The target is the Fam-a protein from Plasmodium.

Target sequence: MQFYNMFLEKIARMYTPNLVMIQQRCKKHPWSREKYFYAIAAKFKISENKTIFVMASANIIDHNRKNKKYFENKIVESANLFQAEIDSEDYIRNGELKKMFVNLSGYIVEKRKNHIYIIYVDSVNGIHILII

Starting nanobody sequence: QVQLVESGGGSVQAGGSLRLSCAASGSLSSFLFLGWYRQAPGKQRELVAAIILGFLLEYADFVKGRFTISRDNAKNTVYLQMNSLKPEDTAVYYCKAIDLFSGSDPDEYSYWGQGTQVTVSS

Predicted complex (target, then binder):
């Protein structure tokens, strides 16, 4: 039996077209406990040819009955003042998934004449590294 | 809401130096972007230097090697050390910060200072 990684991402709430709450789910093996996190994700241009994409977890009340820990973001301090509530699926509310979070993950896309440069940052406090 | 106040502008002869300061009303550790822009008369506002994601330093090609961006977290202040100034560096210099969680610009979550004038004479 081949094992596989599953990775799902959805927009849980849209604040603006450039600012959303996302839910990511990940499962490495069919028998392993699936993991999830919520994060605030955004994109913004810093120059004509440079755009930053970023996500960071904040204090998001997801109604997981088995995990009520506060998350302290150790990189983005203002995230600790942000609180939101989301109606999560039953499998999250029932504590069926392992709750994770991300301090900061992002990348910078720079367009040049013949190339697109991508520099990305991942602060590991979670389950995966995103390769682009 | 974040407030940014620039200072340190002024007039200087070519070859001289200036240090610009941008004092923020909140912790710099909350900003995913801290940067300096400039706008000369009749030109578009352009990026000069930035601290991205808390650590990555970016400089525009025209200022590399002459300017240095830095910060003092204890003073909530970002600096632009400008050396070997040229007349073409004459502009209003603006500080910009981006904070996803402070919520003041619904489209970009960005904050601008009011600017400080730098004038370089030959």
């Amino acid at each position: 039996m081949q094992f596989y990684n599953m990775f799902l991402e959805k927009i849980a709430r849209m604040y603006t077209p450039n600012l959303v709450m996302i839910q990511q789910r990940c499962k490495k093996h069919p028998w392993s406990r699936e993991k999830y996190f919520y994060a605030i994700a955004a994109k913004f241009k810093i120059s004509e040819n440079k755009t930053i994409f970023v996500m960071a977890s904040a204090n998001i009340i997801d109604h997981n009955r088995k995990n009520k820990k506060y998350f302290e973001n150790k990189i983005v301090e203002s995230a600790n003042l942000f609180q939101a509530e989301i109606d999560s699926e039953d499998y999250i509310r029932n504590g069926e998934l392992k709750k994770m979070f991300v301090n900061l993950s992002g990348y910078i896309v720079e367009k040049r004449k013949n190339h697109i440069y991508i520099i990305y940052v991942d602060s590991v406090n979670g389950i995966h590294i995103l390769i682009i | 809401q974040v407030q940014l106040v620039e200072s340190g502008g002024g007039s200087v002869q070519a070859g001289g130096s200036l240090r610009l300061s941008c004092a923020a009303s909140g912790s710099l550790s909350s900003f995913l972007f801290l940067g300096w822009y400039r706008q000369a008369p009749g030109k578009q506002r352009e990026l000069v230097a930035a601290i991205i994601l808390g650590f990555l330093l970016e400089y525009a090609d025209f200022v590399k090697g002459r300017f240095t961006i830095s910060r003092d977290n204890a003073k909530n202040t970002v600096y632009l050390q400008m050396n070997s100034l040229k007349p073409e560096d004459t502009a209003v210099y603006y500080c910009k910060a981006i904070d996803l969680f402070s919520g003041s610009d619904p489209d970009e979550y960005s904050y601008w200072g009011q600017g400080t004038q730098v004038t370089v004479s030959s």

All structures and binding changes here are computed predictions, not measurements.

Q: What happens when the binder takes two replacements, Ser29 to Asn in CDR1 and Leu53 to Phe in CDR2?

A: The design ranks higher than the start and becomes the reference, on which new replacements are made. Ser29 only grazed the target, whereas Asn29 rests against target Glu77 and hydrogen-bonds to it. The larger Phe53 keeps leucine's contacts with target Leu104 and Val121 and adds Ile52, Val54, Gly106 and Ile108. Either replacement could account for the gain.

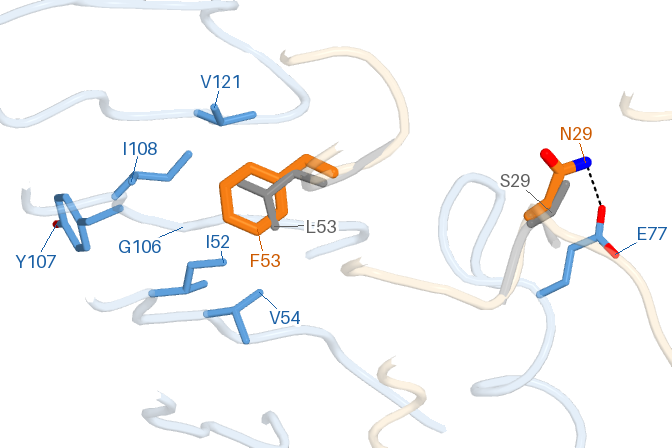
Leu53 to Phe and Ser29 to Asn, with old side chains in gray, new ones in orange, and target residues including Val54, Glu77 and Ile108 in blue. Throughout, dashed lines are the polar contacts of just the one model drawn; only those that persist from model to model count as bonds in the text.

Q: How does Phe55 to Leu, in the binder's CDR2, fare?

A: It ranks about the same, so the reference stays. Leucine still touches target Ile127 but gives up Val121, suggesting that the ring's extra reach matters little.

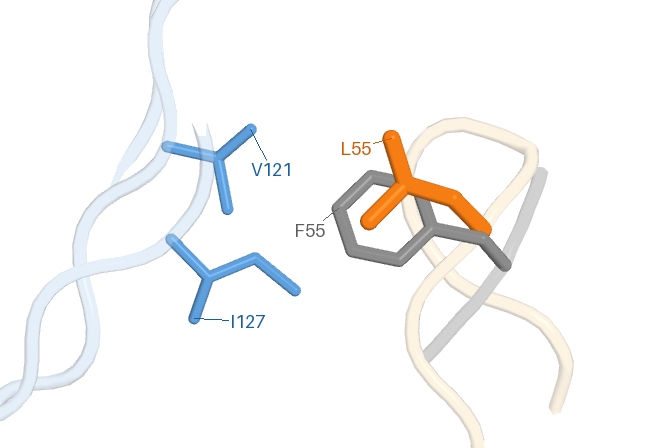
Phe55 to Leu, beside target Val121 and Ile127.

Q: What does Ile98 to Asn do in the binder's CDR3?

A: It is predicted to destabilize the complex and is dropped. Both side chains lie against target Phe44, but a polar amide is probably a poorer partner for that aromatic ring. Binder Ser27 and Asn29 also lose their hydrogen bonds to target Glu77.

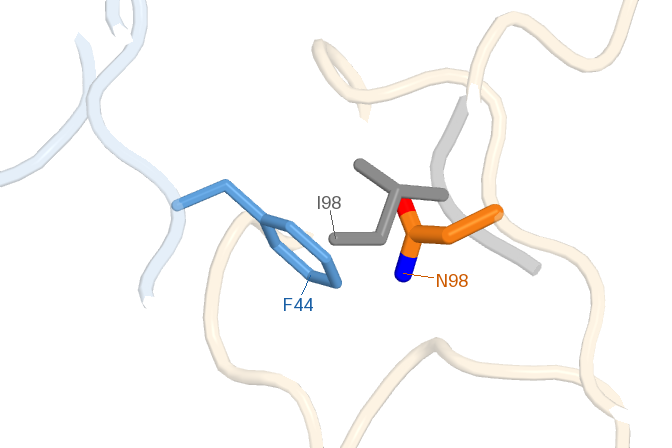
Ile98 to Asn, next to target Phe44.

Q: Does Ser104 to Thr, also in CDR3, change the picture?

A: The ranking holds level, and the reference is kept. Neither residue makes a lasting contact with the target, so the added methyl group seems to have nothing to engage.

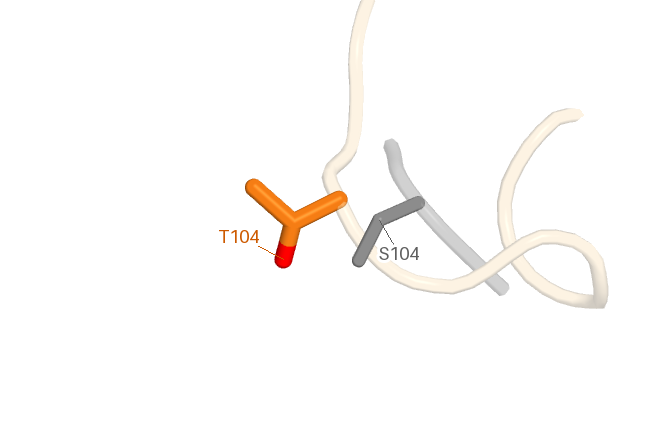
Ser104 to Thr, with no target residue near enough to draw.

Q: What comes of combining Asn29 to Ser, Ser30 to Arg, Phe101 to Tyr and Pro106 to Lys in CDR1 and CDR3?

A: The design ranks far lower and is discarded. Binder Phe101 sat in a largely nonpolar pocket formed by target Ile40, Ala56, Ala58, Val76, Ser78, Ala79 and Phe82. Now the binder shifts, Tyr101 meets target Leu81 instead, and Arg30 loses serine's hydrogen bond to the backbone of target Ser78. The pocket may not accommodate a hydroxyl, though no single replacement can be blamed.

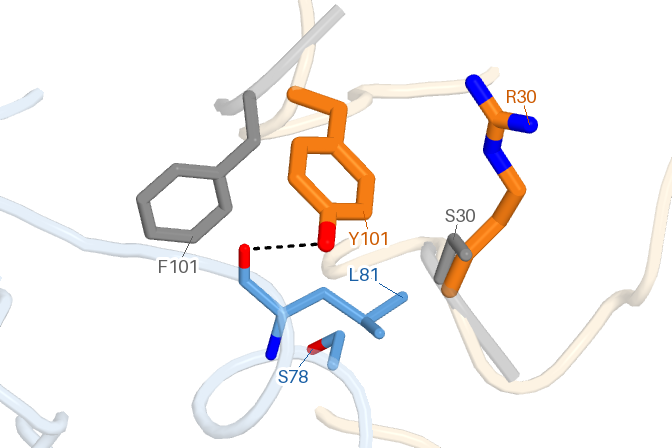
Phe101 to Tyr and Ser30 to Arg near target Ser78 and Leu81, with the old binder laid onto the new pose.

Q: What is the effect of Leu32 to Ile in the binder's CDR1?

A: This replacement is predicted to stabilize the complex, and the design becomes the reference. The side chain keeps target Val54 and trades Val76 for Phe44. Branching closer to the backbone may fit these hydrophobic strand residues better. Elsewhere, binder Leu47 gains target Ile46, and binder Leu100 moves from target Ala42 to Val54.

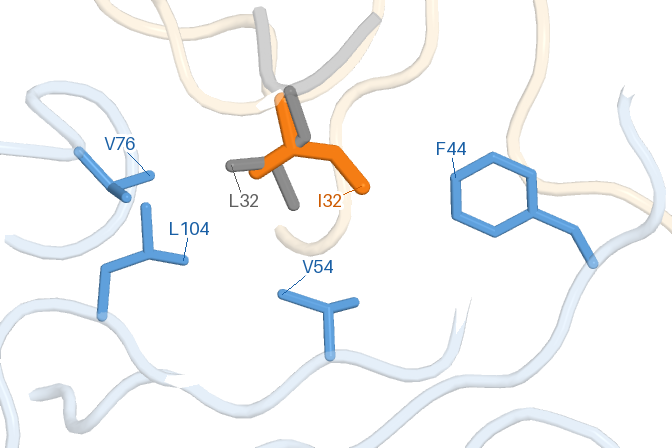
Leu32 to Ile, among target Phe44, Val54, Val76 and Leu104.

Q: How does the binder respond to Phe53 to Leu, Gly54 to Leu and Phe55 to Tyr in CDR2, plus Tyr109 to His in CDR3?

A: It ranks higher, and all four pass into the new reference. Their own contacts do not explain why: Leu53 loses target Tyr107 and Ile108, Tyr55 loses Ile127, His109 loses Ala42 and a hydrogen bond to the Lys43 backbone, and Leu54 only skims the surface. The benefit may be indirect, since binder Phe33 exchanges target Phe44 for Ile52, while binder Leu100 gains target Ile40 and Phe44.

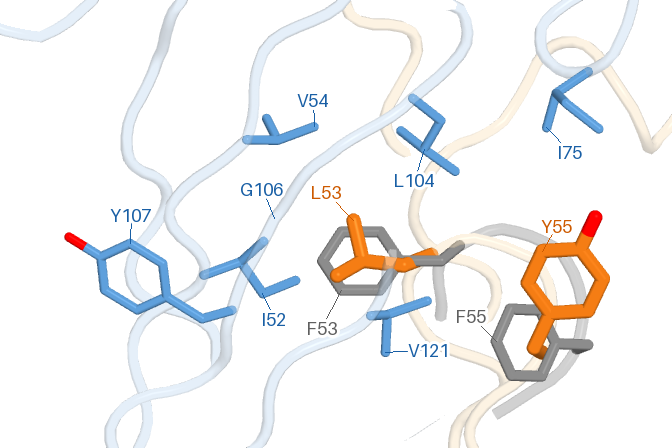
Phe53 to Leu and Phe55 to Tyr, with target residues including Ile52, Val54, Leu104 and Val121.

Q: What about Tyr55 to Asn in the binder?

A: Predicted stability is essentially unchanged, and the reference stands. Tyrosine leaned on target Val121, which the shorter asparagine hardly reaches. Again, a ring appears optional here.

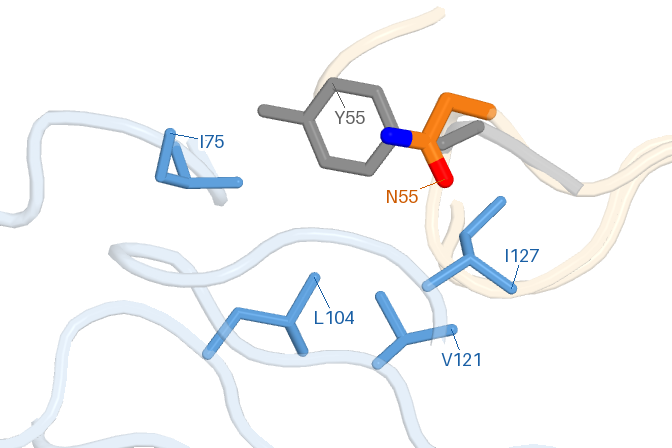
Tyr55 to Asn, near target Ile75, Leu104, Val121 and Ile127.

Q: And if Tyr55 to Asn is paired with its CDR2 neighbor, Leu56 to Ala?

A: The pair ranks alongside the reference and is not adopted. Asn55 again makes little contact, and Ala56 retains target Ile127 while losing Ile108 and Ile119. This part of the hydrophobic contact seems to contribute little.

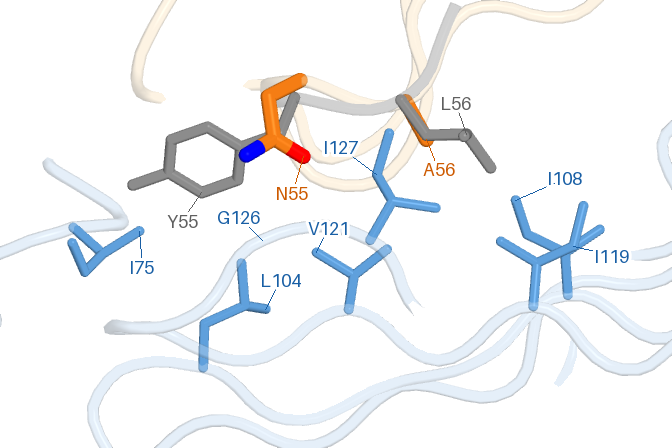
Leu56 to Ala and Tyr55 to Asn, with target residues including Ile108, Ile119, Val121 and Ile127.

Q: Where does a design with Ser30 to Ala, Leu53 to Asn, Ile98 to Asp and Phe101 to Tyr land?

A: It ranks far below the reference and is set aside. The binder adopts a different pose, with Asp98 against target Ile132 and Tyr101 against target Asn5. Making three hydrophobic side chains more polar while removing serine's hydroxyl plausibly spoils the match to the original site, but the effects cannot be separated.

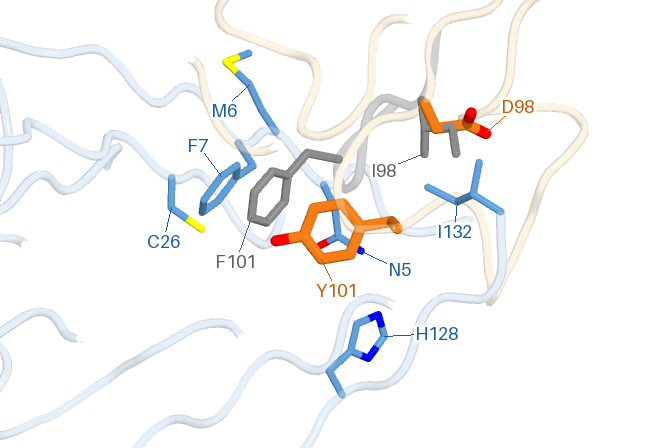
Phe101 to Tyr and Ile98 to Asp near target residues including Asn5 and Ile132, with the old binder laid onto the new pose.

Q: What follows from Leu54 to Met and Glu58 to Lys in CDR2, with Leu100 to His and His109 to Phe in CDR3?

A: The set is predicted to destabilize the complex greatly, so the reference remains. The binder cannot be placed reliably, leaving no new contacts to interpret. Lys58 might have eased repulsion from target Glu110, but histidine may be too polar to replace Leu100 against target Ile40, Phe44 and Val54. Both ideas are conjecture.

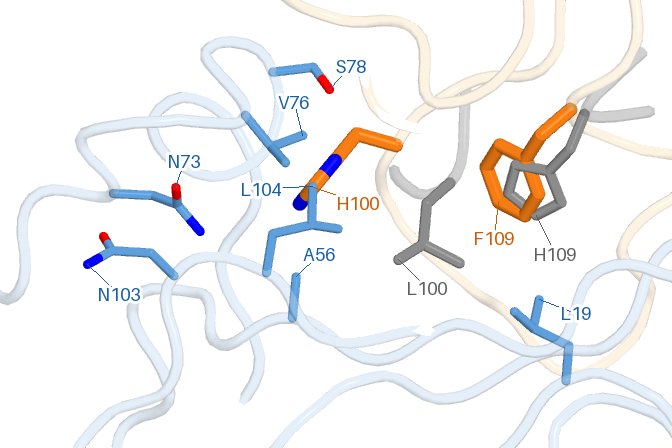
Leu100 to His and His109 to Phe, laid onto the reference's pose near target residues including Leu19, Ala56 and Val76.

Q: How do Asn29 to Arg and Ser30 to Asn play out in CDR1?

A: The ranking scarcely moves, and neither is carried forward. Arg29 loses the side-chain hydrogen bond to target Glu77 but keeps the backbone one. Asn30, still small and polar, reproduces serine's hydrogen bonds with target Ser78, which may explain the tolerance.

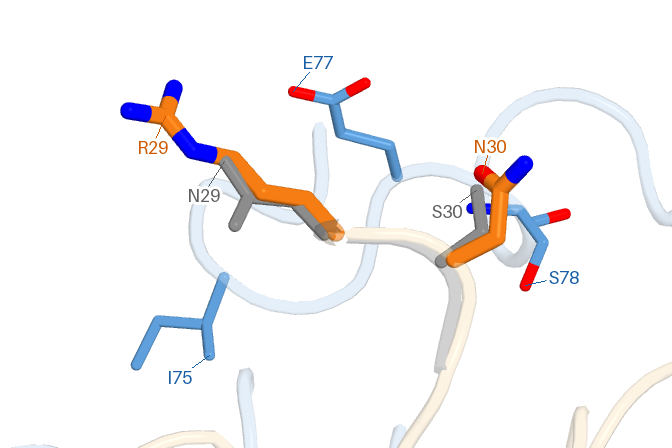
Ser30 to Asn and Asn29 to Arg, beside target Ile75, Glu77 and Ser78.

Q: What if the binder takes Asn29 to Arg, Ser30 to Arg, Phe33 to Tyr and Phe101 to Gly?

A: This design ranks much lower and is dropped. Glycine has no side chain to fill the pocket that held Phe101, a likely cost. Other losses may contribute: Tyr33 lets go of target Ile52, and binder Arg30 and Tyr37 lack the earlier hydrogen bonds to the backbones of target Ser78 and Ile46, respectively.

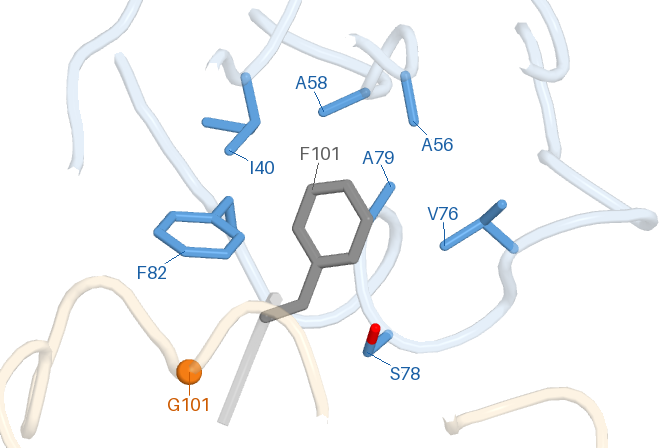
Phe101 to Gly, among target Ile40, Ala56, Ala58, Val76, Ser78, Ala79 and Phe82.

Q: How does a binder with Ser30 to Arg, Ile32 to Leu, Tyr55 to Phe and Ile98 to Leu compare?

A: A large destabilization is predicted, and the reference is retained. Arg30 loses the hydrogen bonds to target Ser78, and binder Asn29 loses its backbone bond to target Glu77. Leu32 leaves target Phe44, undoing an earlier gain, while Leu98 keeps Phe44 and Phe55 adds target Ile127. The CDR1 replacements are thus plausible causes, though not isolated here.

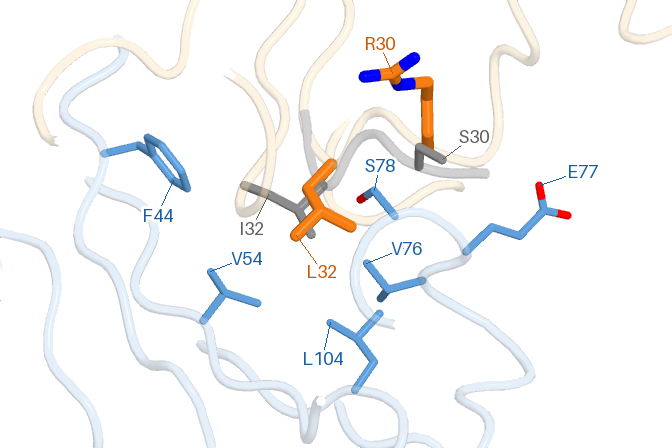
Ile32 to Leu and Ser30 to Arg, with target residues including Phe44, Val54, Glu77 and Ser78.

Q: What does Leu56 to Arg do in the binder's CDR2?

A: It ranks about even with the reference, which stays. Arginine touches target Ile108, Ile119 and Ile127 just as leucine did, presumably through the nonpolar stem of its side chain.

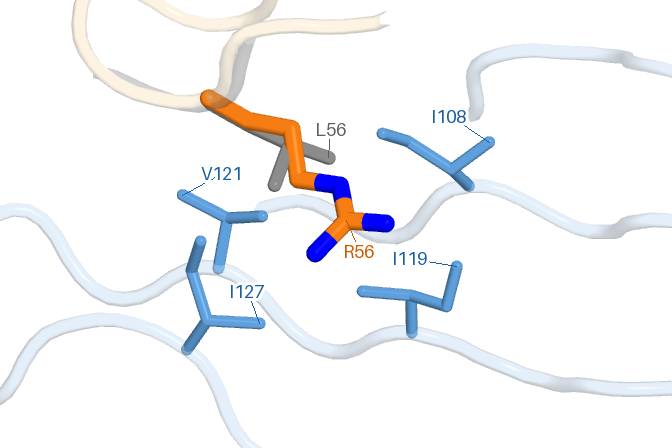
Leu56 to Arg, beside target Ile108, Ile119, Val121 and Ile127.

The best design overall ranks far higher than the start and has a confidently predicted interface. It carries Ser29 to Asn, Leu32 to Ile, Gly54 to Leu, Phe55 to Tyr and Tyr109 to His, with position 53 back at leucine.

Final sequence: QVQLVESGGGSVQAGGSLRLSCAASGSLNSFIFLGWYRQAPGKQRELVAAIILLYLLEYADFVKGRFTISRDNAKNTVYLQMNSLKPEDTAVYYCKAIDLFSGSDPDEHSYWGQGTQVTVSS

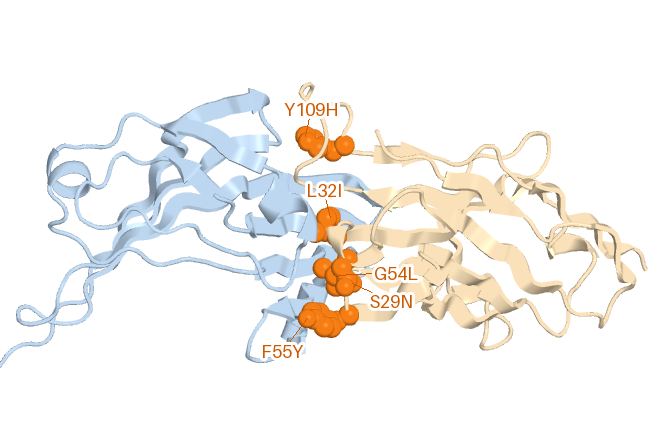
The final complex, with the target in pale blue, the binder in pale orange and side chains that differ from the start as orange spheres.

The predictions favor a binder that covers this target's hydrophobic strands and hydrogen-bonds to its helical Glu77 and Ser78. The clearest evidence is for isoleucine at binder positions 32 and 98, both against target Phe44. Combined replacements also point to Phe101 in its nonpolar pocket, leucine at 100, leucine or phenylalanine at 53, and a small polar residue, serine or asparagine, at 30. Binder positions 55, 56 and 104 tolerate the replacements tried, and 29 accepts asparagine or arginine.

The predictions argue against a polar side chain at binder position 98. Arginine at 30 and tyrosine or glycine at 101 also look best avoided: every design containing them ranks far lower, although each has other replacements too.